# Mutating a minibinder against head decoration protein

Target, head decoration protein: MNLQPTKIDIVSGKEFLRNNVGTEYKTGGATLDASKFTTGEYVKAGTAVYKGADGLYVPWTDPKTDEDGNTEAREGAGLTSHDVKVVEGSNPIVGVLVAGHPLENKCTGVTEGFKNAVKGYLRFDA

Starting minibinder: SNERLRRMKNYVAQEMFKLLYVLERQGVEAFERGLRRFVRSFLRRWGRSKRRREIFVKEFKIRLEQNGLSDEYVKLFKRIYKEALQ

All structures and effects on binding described here were computed, and none was measured in an experiment.

## Trial 1: Glu59Tyr and Gln66Tyr

Two residues in the binder's helix 3 became tyrosine. Glu59 had only grazed target Ser90. Gln66 had rested against target Val87 and Pro92, hydrogen-bonded to the Ser90 backbone, and formed a backbone-to-backbone hydrogen bond with Lys85.

The pair was strongly disfavored by the calculation, and the starting design remained the parent. The variant could not be placed reliably on the target. An aromatic ring may have fitted poorly in the niche around Gln66, although either mutation could have been responsible.

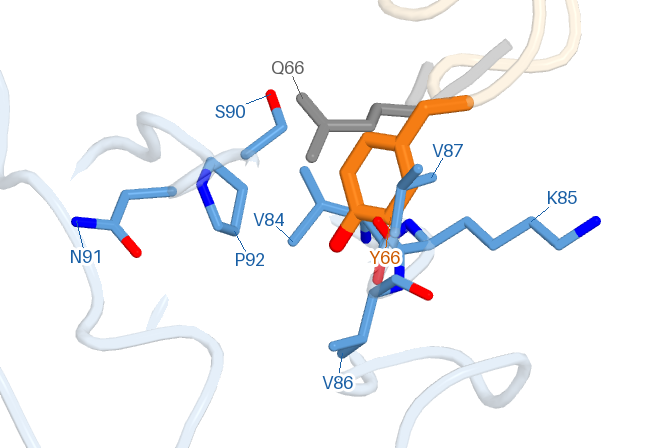
Gln66Tyr overlaid on the parent's pose, with the old side chain in gray, the new one in orange, and target residues including Lys85, Val87, Ser90 and Pro92 in blue. In every panel, a dashed line is a polar contact in that particular model; a bond that most other predictions lack is treated as absent in the text.

## Trial 2: Glu24Arg

This mutation reversed a charge in binder helix 1, where Glu24 had lain against target Ile10.

Predicted affinity increased, and the variant became the parent. Arg24 only brushed target Ile10 and His82. Elsewhere, binder Glu65 gained contact with target Val87 and binder Gln66 gained a hydrogen bond to target Ser90, while binder Leu20 lost contact with target Ile10. The benefit may therefore have come partly from a small shift in how the binder sat.

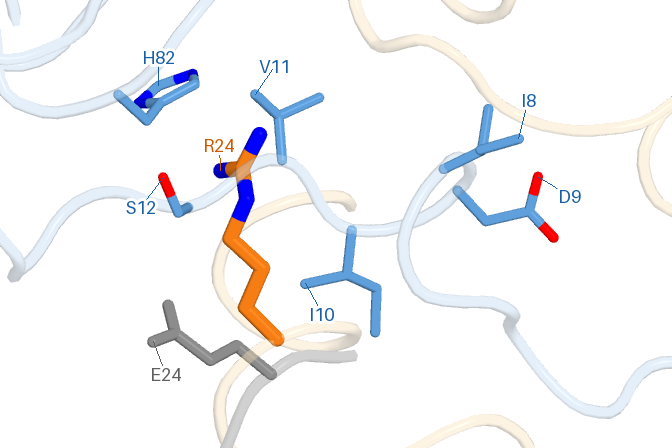
Glu24Arg beside target residues Ile8 through Ser12 and His82.

## Trial 3: Phe17Val and Ser70Thr

Binder Phe17, in helix 1, became valine, and loop residue Ser70 became threonine. The phenyl ring had covered target Gly28, Gly29, Ile93, Val94 and Gly95, whereas Ser70 had no lasting target contact.

Predicted affinity decreased sharply, and neither mutation was kept. No dependable binding arrangement emerged. Glycines leave the backbone accessible to a flat ring, and a short, branched valine probably could not cover the same patch, though a contribution from Ser70Thr could not be excluded.

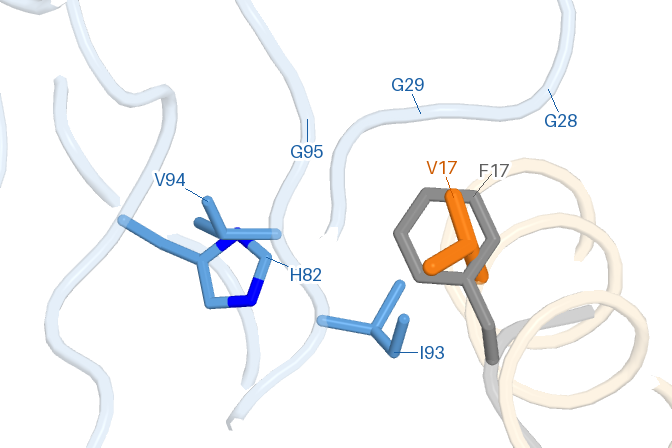
Phe17Val with target Gly28, Gly29, His82, Ile93, Val94 and Gly95.

## Trial 4: Arg63Ile and Tyr73Gln

Isoleucine replaced Arg63 in binder helix 3, and glutamine replaced Tyr73 in helix 4. The arginine had hydrogen-bonded to target Ser90 and the Asn91 backbone, and the tyrosine to the backbone of target Leu3.

The calculation heavily disfavored the combination, so the parent stood. The variant's position on the target was uncertain. Isoleucine's side chain cannot form hydrogen bonds, and glutamine has less reach than tyrosine, so either mutation might have removed a polar anchor.

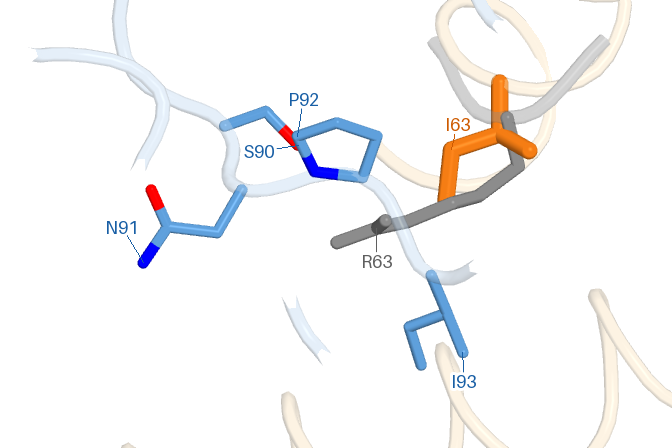
Arg63Ile overlaid on the parent's pose, near target Ser90, Asn91, Pro92 and Ile93.

## Trial 5: Phe17Arg

Binder Phe17 alone was changed, putting arginine in place of the ring that lay over target Gly28, Gly29 and Ile93 through Gly95.

A large decrease in predicted affinity followed, and phenylalanine stayed. Modeling gave no trustworthy complex. Burying a charge against this largely nonpolar patch would probably be costly. Together with the valine variant, this suggested that the site needed a side chain both broad and hydrophobic.

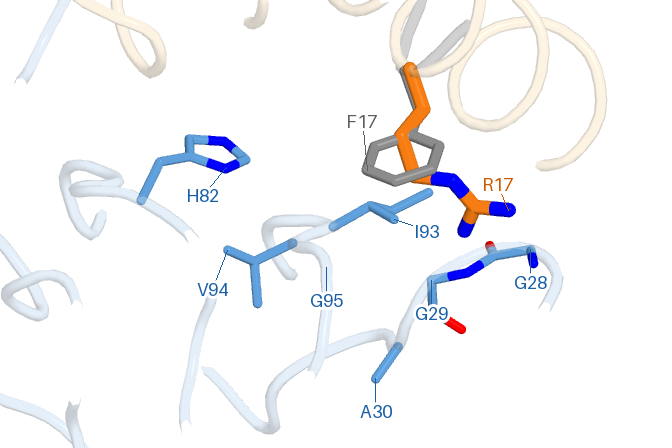
Phe17Arg superimposed on the parent's pose, with target residues including Gly28, Gly29, Ile93, Val94 and Gly95.

## Trial 6: Tyr81Leu

In binder helix 4, leucine replaced Tyr81, which had made no consistent contact with the target.

The mutation was favored by the calculation and joined Glu24Arg in the parent. Leu81 made no regular target contact either, so contacts did not explain the gain. Leucine suits helices and may have improved the binder's own packing.

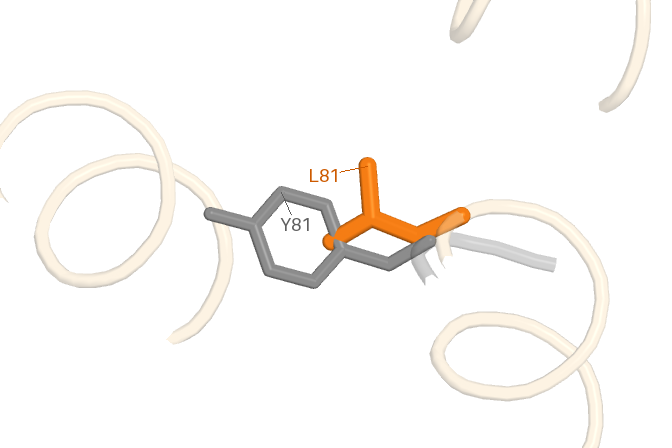
Tyr81Leu, with no target residue near enough to be shown.

## Trial 7: Arg24Trp

Binder Arg24 was exchanged for tryptophan. In the current parent, this helix 1 arginine had leaned on target Ile8 and His82 and hydrogen-bonded to the histidine.

Predicted affinity decreased greatly, and Arg24 was retained. Trp24 pressed against target Ile10 and His82 without the hydrogen bond, while binder Glu72 picked up a contact with target Met1. Both glutamate and tryptophan had packed against Ile10 yet fared worse than arginine, suggesting that a flexible, positive hydrogen-bond donor mattered more than that packing.

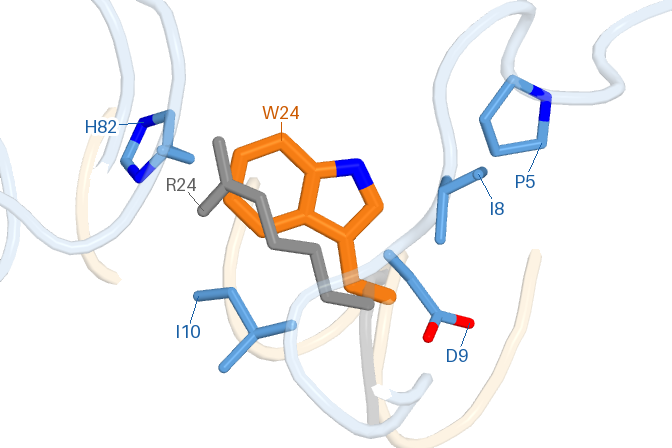
Arg24Trp among target Pro5, Ile8, Asp9, Ile10 and His82.

## Trial 8: Glu65Gln

Glu65 in binder helix 3 had formed a salt bridge with target Lys85 and rested against Val87. Glutamine preserved its approximate shape while removing its charge.

The calculation disfavored the mutation, and it was dropped. Gln65 still touched target Val87, but the salt bridge was gone. Because the two side chains are so similar in size, the comparison pointed to charge pairing as the likely advantage of glutamate.

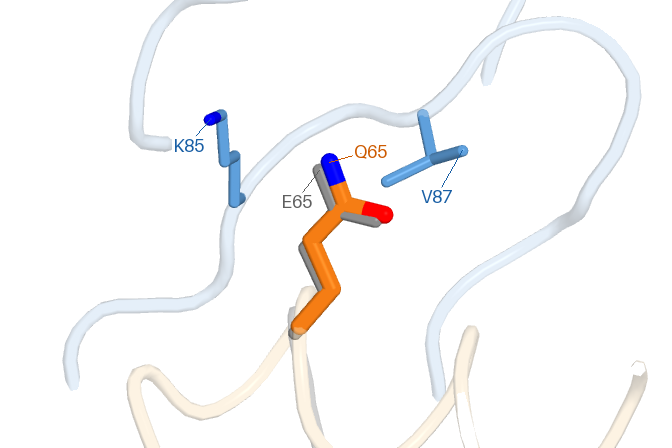
Glu65Gln next to target Lys85 and Val87.

## Trial 9: Leu23Pro and Ile62Arg

Proline replaced Leu23 in binder helix 1, and arginine replaced Ile62 in helix 3. Leu23 had made glancing contact with target Ile8, while Ile62 had sat against target Val87.

This pair was strongly disfavored by the calculation and was not carried forward. No convincing placement on the target was found. Proline interrupts a helix's backbone hydrogen bonding, and arginine is a poor partner for a nonpolar valine. Either could have caused the loss.

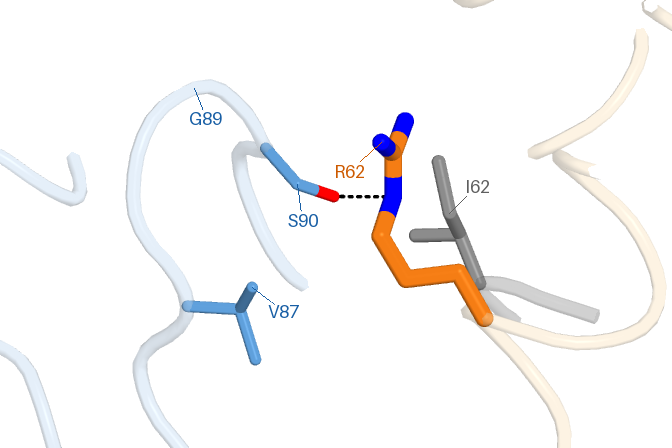
Ile62Arg with target Val87, Gly89 and Ser90.

## Trial 10: Glu72Asp

Binder Glu72, which had contacted target Asn2 from helix 4, was shortened to aspartate with its charge preserved.

Predicted affinity was essentially unchanged, and the parent kept glutamate. Asp72 only skimmed target Asn2 and Gln4. Since loosening the contact made so little difference, it was probably peripheral to the interface.

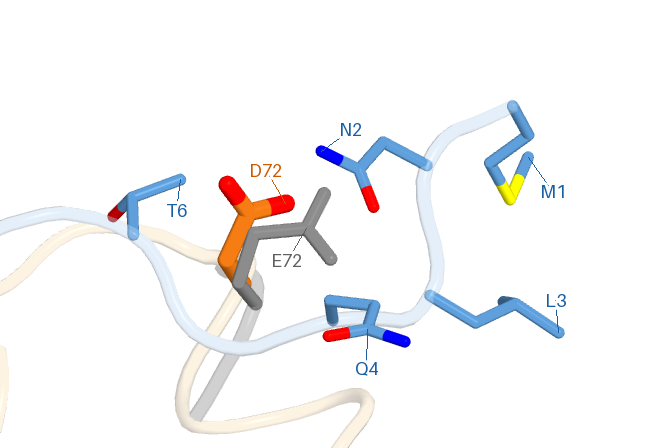
Glu72Asp near target Met1, Asn2, Leu3, Gln4 and Thr6.

## Trial 11: Met16Ile and Tyr21Met

Within binder helix 1, Met16 became isoleucine and Tyr21 became methionine. Neither old residue had touched the target consistently.

Predicted affinity increased, and both mutations entered the parent. The new side chains also lacked stable target contacts. However, binder Gln14 traded its contact with target Ile93 for a hydrogen bond to the Gly28 backbone. Binder Gln66 lost its bond to the target Ser90 backbone, and binder Glu72 lost contact with target Asn2. Repacking around helix 1 may have adjusted the binding face, but neither mutation could be credited individually.

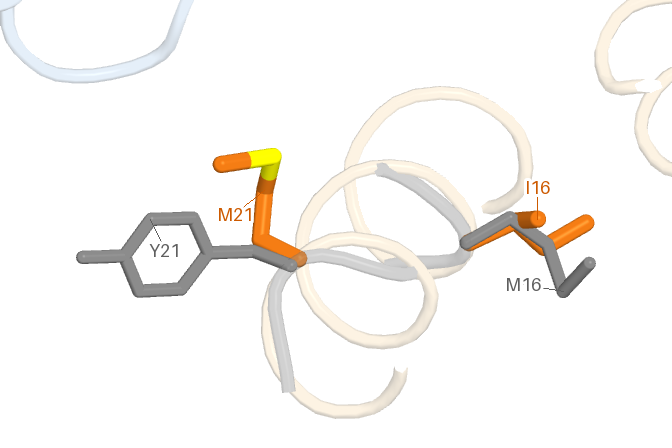
Met16Ile and Tyr21Met, with no target residue within drawing distance.

## Trial 12: Arg52Tyr

Tyrosine replaced binder Arg52, a helix 3 residue with no persistent target contact.

The calculation showed no real preference, so the parent stood. Tyr52 likewise stayed off the target. Elsewhere, binder Phe17 gained contact with target Gly95, while binder Arg24 and Gln66 gained hydrogen bonds to target His82 and the Ser90 backbone, respectively. These additions may have reflected minor variation between models, as they brought no evident benefit.

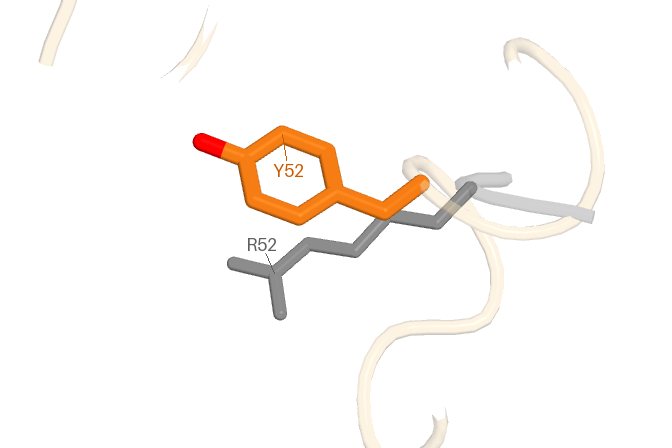
Arg52Tyr, too far from the target for any of its residues to appear.

## Trial 13: Glu65Tyr and Leu69Ser

Binder Glu65 became tyrosine, and Leu69 in the following loop became serine. The glutamate had paired with target Lys85 and touched Val87, while the leucine had no steady target partner in this parent.

Predicted affinity decreased steeply, and both mutations were discarded. Tyr65 lay against target Lys85 and Val87, with a hydrogen bond replacing the salt bridge, and Ser69 grazed target Ile8. Binder Ile62 lost target Val87, binder Gln66 shifted its hydrogen bond with target Ser90 to that residue's backbone, and binder Arg24 gained one to the target Val11 backbone. Lost charge and added bulk at position 65 were plausible causes, though Leu69Ser may have contributed.

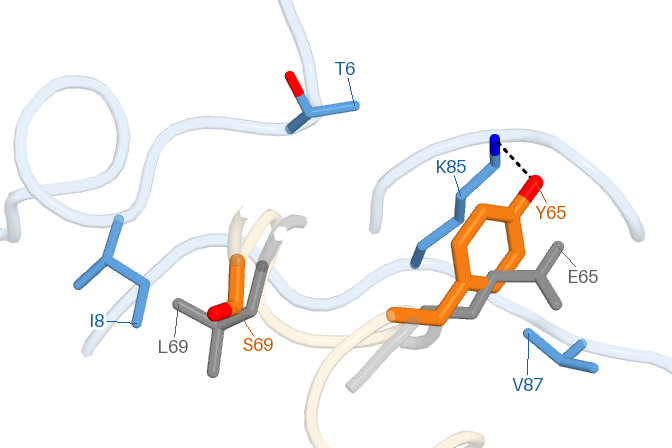
Glu65Tyr and Leu69Ser with target Thr6, Ile8, Lys85 and Val87.

## Trial 14: Leu64Ala

Leu64 in binder helix 3 was trimmed to alanine. It lay between the interface residues Arg63 and Glu65 but had no regular target contact itself.

Predicted affinity stayed about level, and leucine was retained. Ala64 did not engage the target either. Consecutive side chains in a helix point in different directions, which probably explained how a tolerant position could sit within a binding segment.

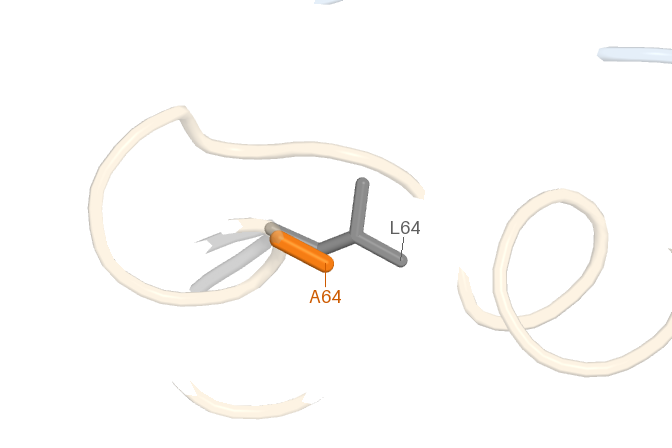
Leu64Ala, with no target residue close enough to include.

## Trial 15: Glu65Trp

Tryptophan was introduced alone at binder position 65, where glutamate had made the salt bridge to target Lys85 and contacted Val87.

The calculation strongly disfavored it, leaving Glu65 in place. Trp65 packed against both target residues but offered no charge. Binder Ile62 again lost Val87, binder Gln66 again switched to the target Ser90 backbone, and binder Phe17 gained target Gly95. All three replacements at position 65 had removed the salt bridge, and the larger losses in the aromatic variants suggested that bulk also disturbed neighboring contacts.

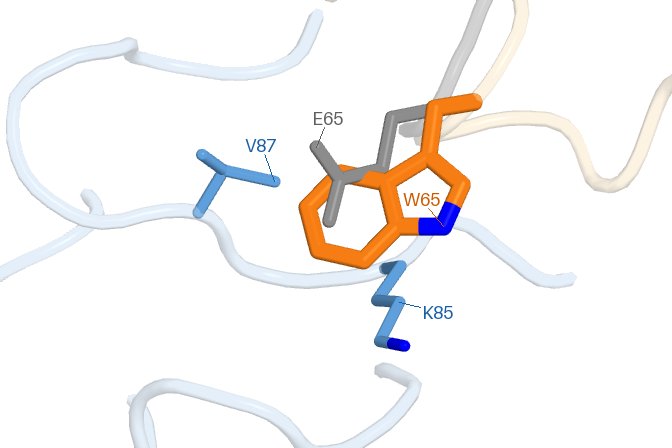
Glu65Trp alongside target Lys85 and Val87.

## Trial 16: Trp46Tyr

Binder Trp46, in helix 2 and without a lasting target contact, was replaced by the smaller aromatic tyrosine.

The calculation was largely indifferent, and the parent was unchanged. Tyr46 found no target partner, although binder Phe17 gained contact with target Gly95. Tyrosine may have filled any structural role of the tryptophan adequately.

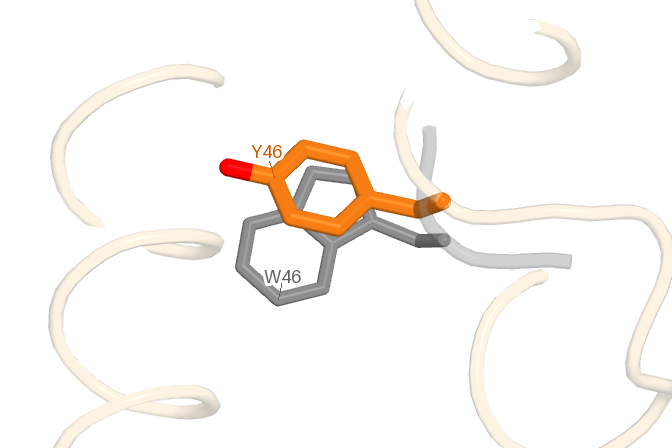
Trp46Tyr, with all target residues too distant to be drawn.

## Trial 17: Arg79Asp

Arg79 in binder helix 4 had rested on target Met1. Aspartate shortened the side chain and reversed its charge.

Predicted affinity scarcely moved, and the mutation was not adopted. Asp79 had no sustained target contact, while binder Leu69 came against target Pro5. Either the Met1 contact was worth little or the new contact offset its loss.

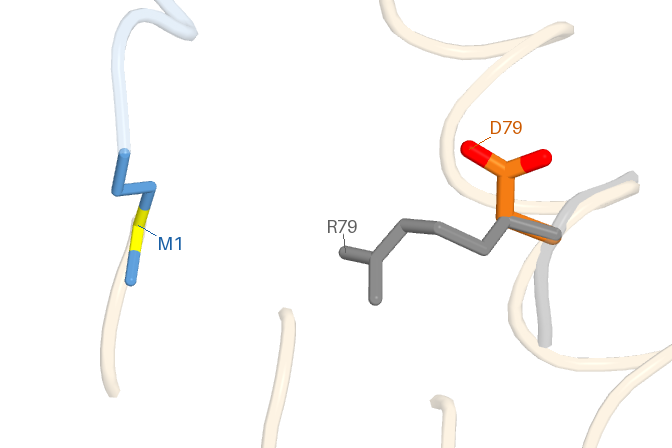
Arg79Asp near target Met1.

## The best design: Met16Ile, Tyr21Met, Glu24Arg and Tyr81Leu

The variant from trial 11 was the best overall. It was strongly favored by the calculation over the starting design, and its interface was modeled with confidence.

Final sequence: SNERLRRMKNYVAQEIFKLLMVLRRQGVEAFERGLRRFVRSFLRRWGRSKRRREIFVKEFKIRLEQNGLSDEYVKLFKRILKEALQ

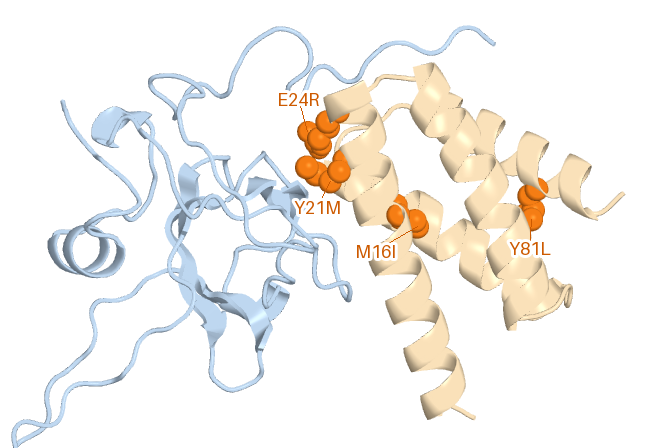
The final complex, with the target in pale blue, the binder in pale orange, and side chains that differ from the start as orange spheres.

## What the predictions favored against this target

Binder helices 1 and 3 carried most of the modeled interface. In helix 1, the predictions favored a flat, hydrophobic phenylalanine at position 17 over target Gly28, Gly29, Ile93 and Val94, and a flexible, positive arginine at 24 beside target His82.

In helix 3, the clearest preference was for a negative glutamate at 65 opposite target Lys85. Paired mutations gave less direct support for nonpolar Ile62 against target Val87, and for hydrogen-bonding Arg63 and Gln66 along the target loop around Ser90. Binder Gln14 and Asn67 supplied further hydrogen bonds, and Leu76 touched target Leu3, but these positions were never varied. Away from the interface, the calculation favored Leu81 and the Ile16 and Met21 pair.

The predictions argued against a positive charge at binder position 17, bulky aromatics at 24 or 65, and neutralizing Glu65. More tentatively, they also discouraged shrinking Phe17, placing proline within helix 1, charging position 62, and replacing Arg63 or Gln66 with more hydrophobic side chains.